# Mutating a nanobody against the xilA carrier domain

The target is the carrier domain of the highly reducing polyketide synthase xilA from Penicillium rubens.

Target sequence: ETVTFVTDAIRTTVAGMLFIDPSVVKENHTVVDHGIDSLLAAEFRTWLNSSFGKNISMLKLMDARSSIGSIAQVIVEEA

Starting nanobody, numbered sequentially: EVQLVESGGGLVQAGGSLRLSCVASGITLSDYPQAWYRQPPGNERDWVATILGDLILYADSVKGRFTVSRDNAKNTLYLQMNSLEPEDTATYYCWDSFYGIWGQGTLVTVSS

Backbone model:
């Protein structure tokens, strides 16, 4: 489904930033849960917004309830 | 080396159509978002459309008039632009999300 394509693209990107295998990136966890600090989060935000034509804020991305899966749903719903 | 090359721009009358191409080399255009952007004269680059698998997103200003497609065999991204208006005048860029790279751009001028 459409959400799955977005979720997988996010997982692969996060894995690349952390130099880990995409299979260990959990969609029900936040980027912070995986070890992305504020500097890498800024790079992730730029990638995400540039990729999907969105303007998701840093505050939203760092929110403890913004899992990778929930971010993907926002992208699909705001299409 | 990774490279994106746009082509197909030109001068067209309002109401006309153009098809832009973006040929990629050094990367495969599947599995990651690819996007079209445009930069009107004297303005910032504006997002136009994104394609990722079955997901296709369009800016409100182009919905119903522009269509993005991809030909995986030719490693080429397309932008079909119909019902062109003078405000569509811009340099159009393709952008690959995996490497974060831009093409050189192709100029589209829509005359009234």
């Amino acid at each position: 489904e459409t959400v799955t394509f977005v979720t997988d693209a996010i997982r692969t990107t996060v894995a690349g930033m952390l130099f880990i295998d995409p299979s260990v990136v959990k969609e029900n966890h936040t980027v912070v849960d995986h070890g992305i600090d504020s500097l890498l989060a800024a790079e992730f935000r730029t990638w995400l917004n540039s990729s999907f034509g969105k303007n998701i804020s840093m505050l939203k991305l760092m929110d403890a309830r913004s899992s990778i899966g929930s971010i993907a749903q926002v992208i699909v719903e705001e299409a | 080396e990774v490279q994106l090359v746009e082509s197909g721009g030109g001068l067209v009358q309002a109401g006309g159509s153009l098809r832009l191409s973006c040929v990629a080399s050094g990367i495969t255009l599947s599995d990651y978002p690819q996007a079209w952007y445009r930069q009107p004269p004297g303005n910032e680059r504006d997002w136009v459309a994104t394609i990722l698998g079955d997901l296709i997103l369009y800016a409100d200003s182009v919905k119903g008039r522009f269509t993005v497609s991809r030909d995986n065999a030719k490693n080429t991204l397309y932008l079909q632009m119909n019902s062109l208006e003078p405000e569509d005048t811009a340099t159009y860029y393709c952008w690959d999300s995996f490497y974060g790279i831009w093409g050189q751009g192709t100029l589209v001028t829509v005359s009234s």

All structures and binding changes here are computer predictions, not lab measurements.

## 1. p.Asp31Gly + p.Tyr32Lys + p.Gln34Val + p.Gly100Asn

Compared with the starting design, this mutant shows a gain in predicted affinity and becomes the baseline. Of the replaced residues, only Tyr32 steadily touches the target, at Thr12, and none of the replacements does. Binder Phe98 now covers that threonine, while binder Asp54 eases off target Phe5. The handover between aromatic rings may help, but no single mutation can take the credit.

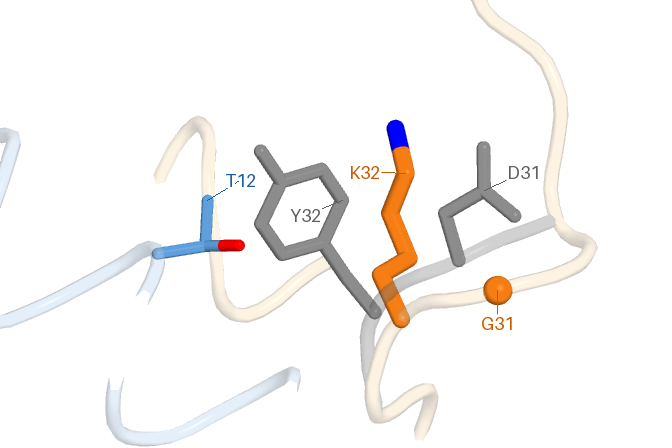
Mutations p.Tyr32Lys and p.Asp31Gly near target Thr12, with old side chains gray, new ones orange and target residues blue. Here and below, any dashes link polar atoms that lie close in one sampled model; a bond that most other predictions lack is treated as absent in the text.

## 2. p.Gly53Asp + p.Asp54Phe + p.Leu55Ile + p.Leu57Glu

Computed for this CDR2 set: far weaker binding, with no reliable placement on the target. In the baseline, binder Leu55 and Leu57 both rest against target Phe52. A charged glutamate probably suits that greasy patch poorly, though the other mutations may contribute.

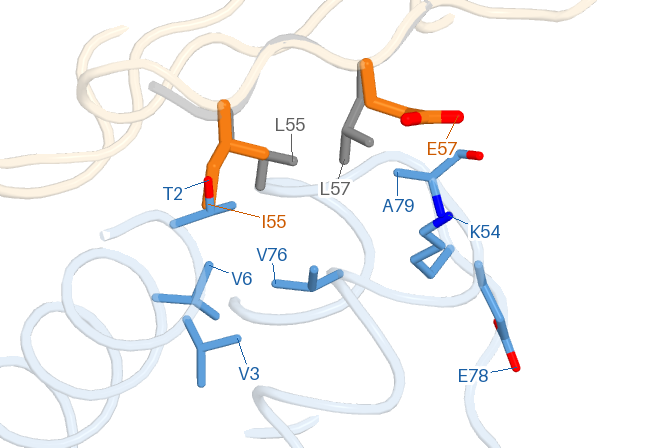
Mutations p.Leu55Ile and p.Leu57Glu overlaid on the baseline pose, near target Thr2, Val6 and Ala79.

## 3. p.Leu52Ile + p.Gly53Thr + p.Asp54Leu + p.Leu55Tyr

The predicted outcome for target engagement is a large loss. Binder Leu52 normally nestles among target Phe5, Val6 and Phe52. Different branching there, or a bulky tyrosine at 55, could spoil the fit, but the new complex is too uncertain to tell.

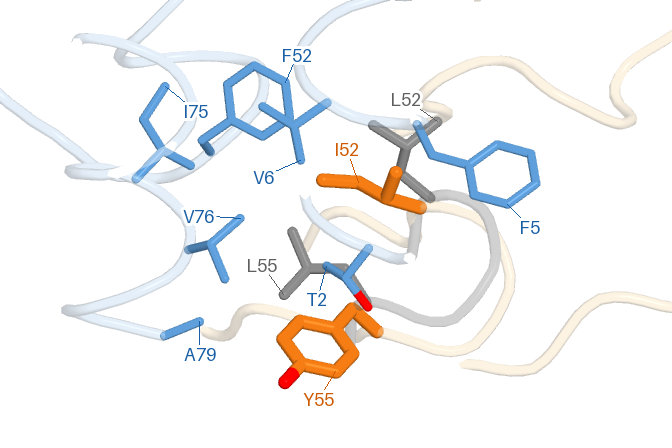
Mutations p.Leu55Tyr and p.Leu52Ile beside target Phe5, Val6 and Phe52.

## 4. p.Ser97Pro

This mutant's modelled binding falls far below the baseline's, leaving no trustworthy pose. Binder Ser97, in CDR3, lies against target Trp47. Proline restricts the backbone and removes its amide hydrogen, which may bend the loop out of shape.

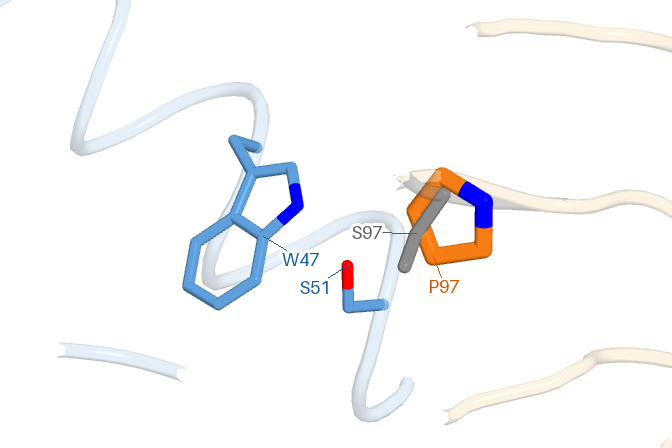
Mutation p.Ser97Pro overlaid on the baseline pose, with target Trp47 and Ser51.

## 5. p.Gly53Trp

The predicted grip neither tightens nor loosens appreciably, so the baseline stays. Binder Gly53 only grazes target Phe5. Tryptophan packs against that ring, but binder Leu55 loses contact with target Phe52, so the gain and loss may cancel.

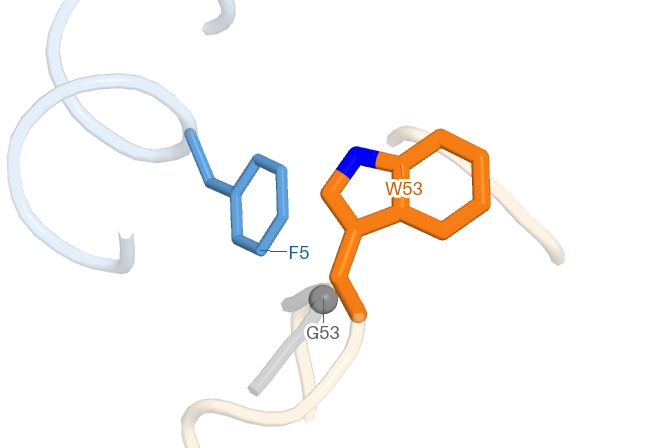
Mutation p.Gly53Trp beside target Phe5.

## 6. p.Gly53Glu

Compared with the baseline, the binder carrying p.Gly53Glu gains predicted affinity, and the mutation is carried forward. Glutamate leans on target Phe5, presumably through its methylene groups. Binder Asp54 also returns to that ring and gains a hydrogen bond to target Thr2. Since tryptophan reaches the same ring without benefit, the advantage may lie in seating binder Asp54 while leaving Leu55 undisturbed.

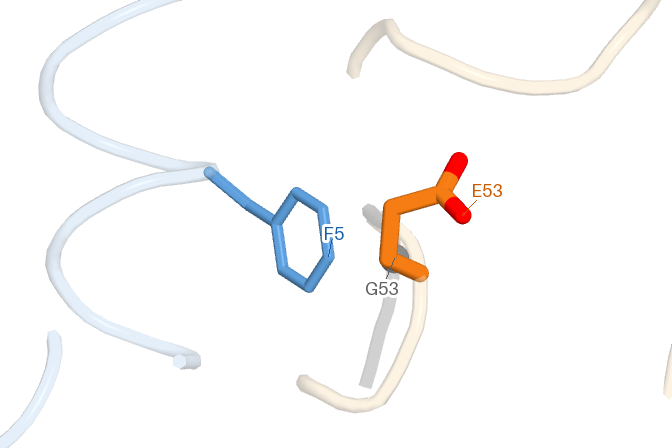
Mutation p.Gly53Glu beside target Phe5.

## 7. p.Asp54Pro + p.Leu55Asp + p.Leu57Phe + p.Phe98Ile

Computed for this combination: much weaker binding, without a dependable pose. Proline cannot offer the polar side chain that binder Asp54 presents to target Thr2, and aspartate at 55 would bring charge to target Phe52. The binder also gives up the Phe98 ring that spans target Ala9, Thr12 and Trp47. Any of these could matter.

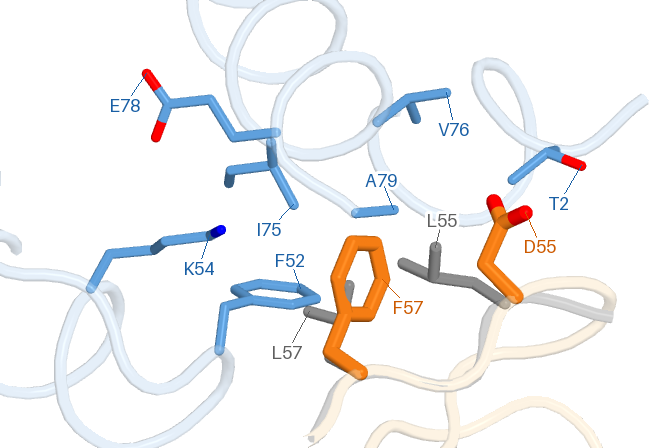
Mutations p.Leu57Phe and p.Leu55Asp overlaid on the baseline pose, near target Thr2, Phe52 and Ala79.

## 8. p.Thr50Pro

The modelled result for engagement is a steep loss. Binder Thr50 hydrogen-bonds to the backbone of target Ser51. The mutant cannot be placed confidently, plausibly because proline removes the hydroxyl and distorts the strand leading into the CDR2 turn.

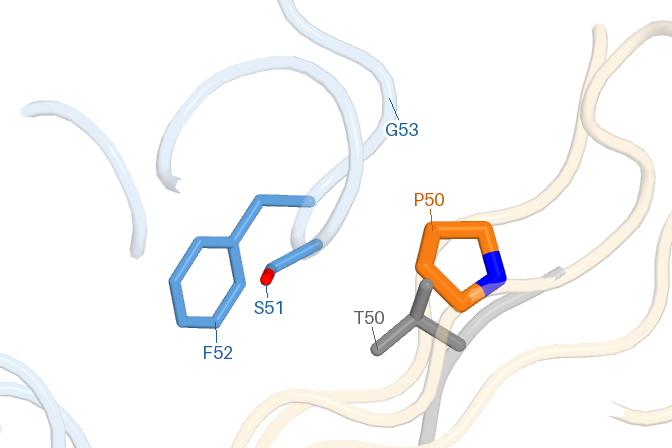
Mutation p.Thr50Pro overlaid on the baseline pose, with target Ser51, Phe52 and Gly53.

## 9. p.Pro33Val + p.Asp54Asn + p.Leu55Trp + p.Leu57Phe

In predicted binding, this mutant badly underperforms the baseline, and its position is uncertain. Binder Pro33, in CDR1, sits among target Ala9, Trp47, Ser51 and Phe52. Reshaping it while swapping both leucines for larger aromatics may overcrowd the area around target Phe52.

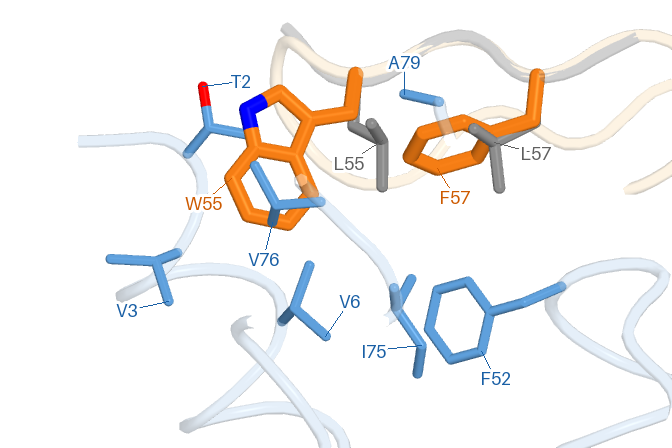
Mutations p.Leu55Trp and p.Leu57Phe overlaid on the baseline pose, near target Val6, Phe52 and Ile75.

## 10. p.Leu55Ile

The modelled grip loosens sharply. Binder Leu55 touches target Thr2 and Phe52, whereas isoleucine touches Thr2 and Phe5. Binder Asp54 loses its hydrogen bond to target Thr2 and its contact with Phe5, and binder Phe98 leaves target Ala9. Isoleucine is similarly greasy but branches nearer the backbone, so shape is the likely problem.

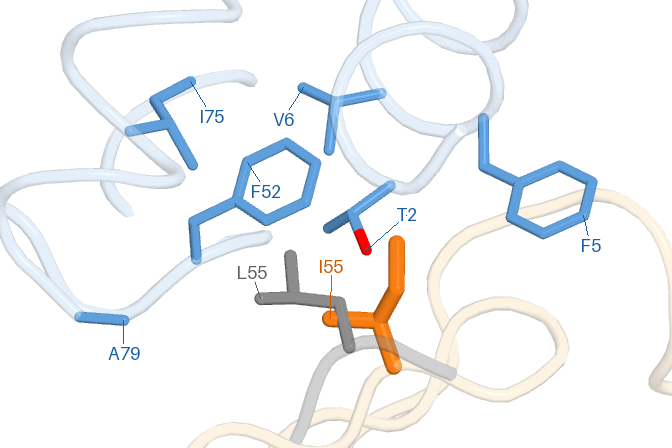
Mutation p.Leu55Ile among target Thr2, Phe5 and Phe52.

## 11. p.Pro33Leu + p.Thr50Leu + p.Leu55Tyr + p.Ser97Lys

Relative to the baseline, this binder shows a large loss of predicted affinity, and no credible complex emerges. Leucine lacks the hydroxyl that binder Thr50 offers target Ser51. Longer side chains at 33 and 97 may also crowd target Trp47, which hydrogen-bonds to the backbone of binder Ser97 in the baseline.

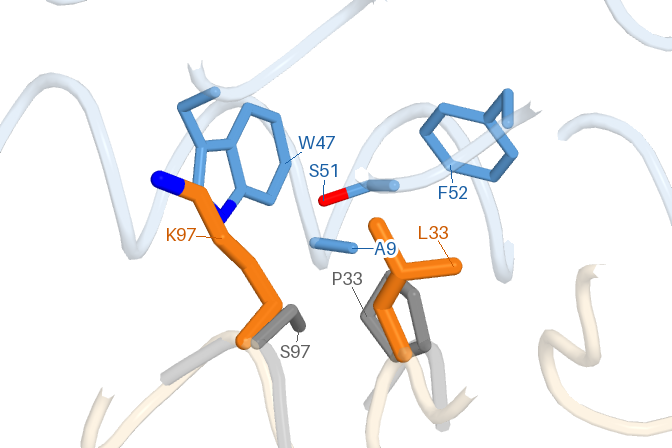
Mutations p.Pro33Leu and p.Ser97Lys overlaid on the baseline pose, near target Ala9, Trp47 and Ser51.

## 12. p.Leu55Ser

Computed for p.Leu55Ser: far weaker binding, with the new contacts unresolved. Small, polar serine probably cannot fill the space leucine occupies between target Thr2 and Phe52. Together with mutant 10, this suggests the position needs both nonpolar bulk and a particular shape.

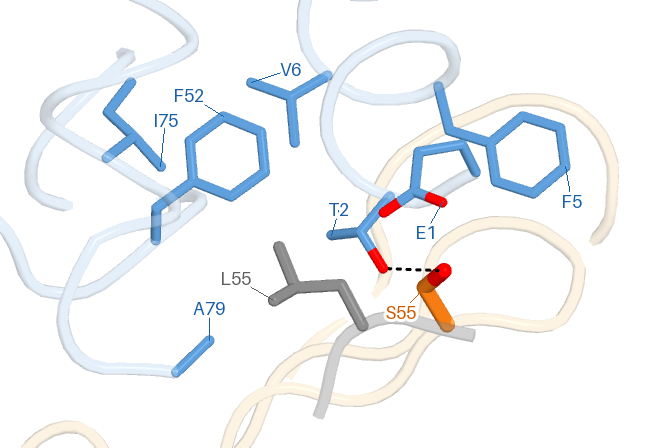
Mutation p.Leu55Ser among target Thr2, Val6 and Phe52.

## 13. p.Pro33Ile + p.Leu55Val + p.Ser97Phe + p.Phe98Gly

The expected outcome for engagement is a heavy loss, with no convincing pose. Binder Pro33, Ser97 and Phe98 all meet target Trp47, so these mutations redistribute bulk around its ring. Valine at 55 also branches like isoleucine, offering another possible cause.

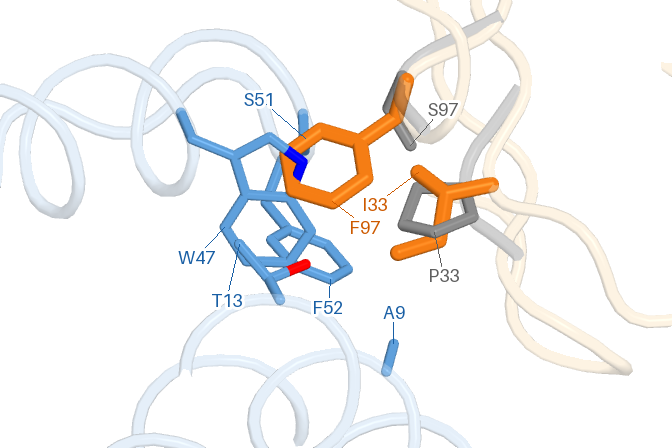
Mutations p.Pro33Ile and p.Ser97Phe overlaid on the baseline pose, near target Ala9, Thr13 and Trp47.

## 14. p.Pro33Ala + p.Thr50Lys + p.Leu55Phe + p.Leu57Thr

This mutant's computed binding trails the baseline's by a wide margin, and its placement is unreliable. A long, charged lysine may not fit where binder Thr50 meets the target backbone. The other mutations all alter residues that enclose target Phe52.

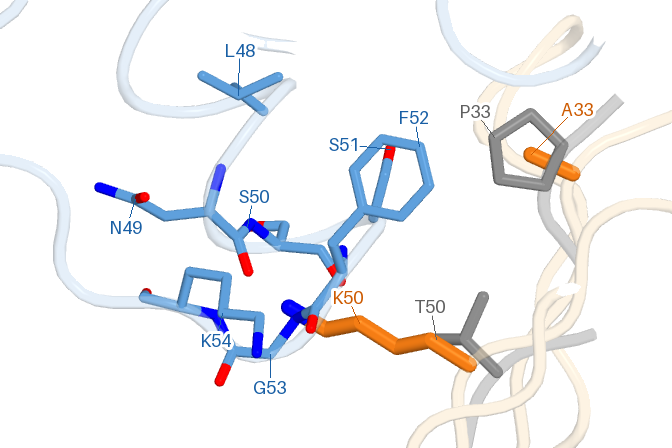
Mutations p.Pro33Ala and p.Thr50Lys overlaid on the baseline pose, near target Ser50, Ser51 and Phe52.

## 15. p.Thr50Ala + p.Glu53Pro + p.Leu55Asn + p.Leu57Gln

The predicted grip slackens greatly, with no well-defined complex. Alanine drops the hydroxyl facing target Ser51, proline constrains CDR2, and polar amides replace the leucines against target Phe52. Lost hydrophobic packing is a plausible contributor, though it is not isolated here.

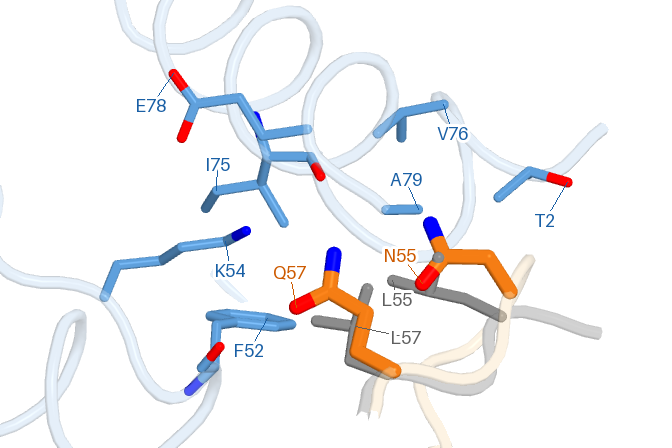
Mutations p.Leu57Gln and p.Leu55Asn overlaid on the baseline pose, near target Thr2, Phe52 and Ala79.

## 16. p.Leu52Phe

Against the baseline, the binder carrying p.Leu52Phe shows a large drop in predicted affinity. The new ring keeps leucine's contacts with target Phe5, Val6 and Phe52, and adds Ala9. However, binder Pro33 loses target Ala9 and Trp47, and binder Thr50 stops packing against target Ser51. The extra bulk seems to gain its contact by displacing its neighbours.

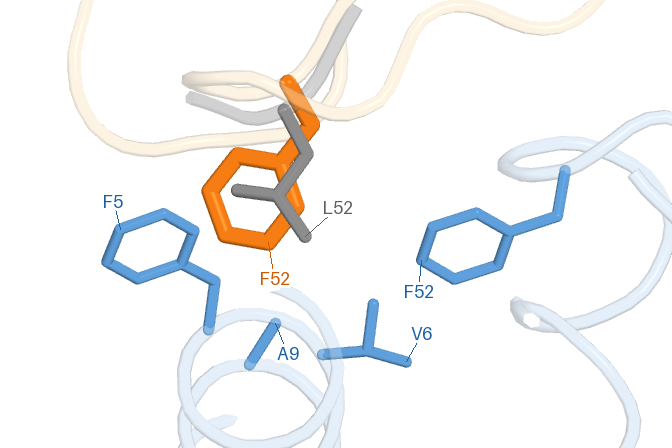
Binder mutation p.Leu52Phe among target Phe5, Val6, Ala9 and Phe52.

## What this target wants

The best design is mutant 6, predicted to bind far better than the start, with a confidently modelled interface. It carries p.Asp31Gly + p.Tyr32Lys + p.Gln34Val + p.Gly53Glu + p.Gly100Asn.

Final sequence: EVQLVESGGGLVQAGGSLRLSCVASGITLSGKPVAWYRQPPGNERDWVATILEDLILYADSVKGRFTVSRDNAKNTLYLQMNSLEPEDTATYYCWDSFYNIWGQGTLVTVSS

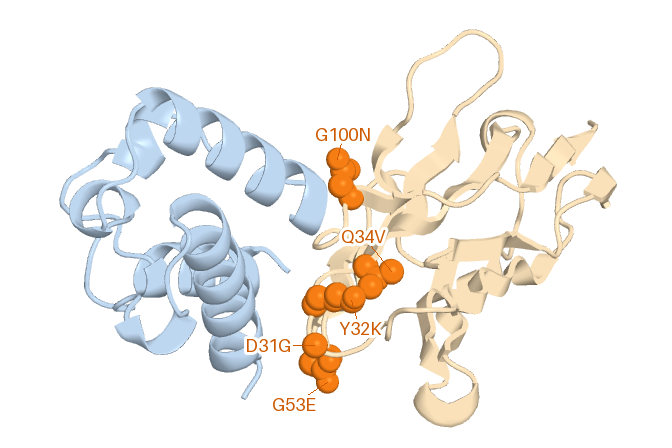
The final complex, with the target pale blue, the binder pale orange and side chains that differ from the start as orange spheres.

The predictions favor closely fitted leucines at binder positions 52, 55 and 57 around target Phe52. Single mutations support the first two, while Leu57 changes only in combinations. Alongside them, the favored pair is binder Glu53 against target Phe5 and binder Asp54 hydrogen-bonding to target Thr2.

Around target Trp47, the preferred model keeps the binder's compact Pro33, small Ser97 and aromatic Phe98. Binder Thr50 and Tyr37, both bearing hydroxyls, hydrogen-bond to the target backbone at Ser51 and Ser50 respectively. Binder Trp95 covers those serines, and binder Trp47 covers target Phe52 and Gly53. The binder's Tyr37, Trp47 and Trp95 are never mutated, and its Pro33 and Phe98 never alone, so their importance is inferred mainly from contacts.

The predictions argue against proline at binder positions 50 and 97, phenylalanine at 52, and replacing Leu55, even with isoleucine. On this mostly helical surface, they favor adding contacts that leave the existing packing intact.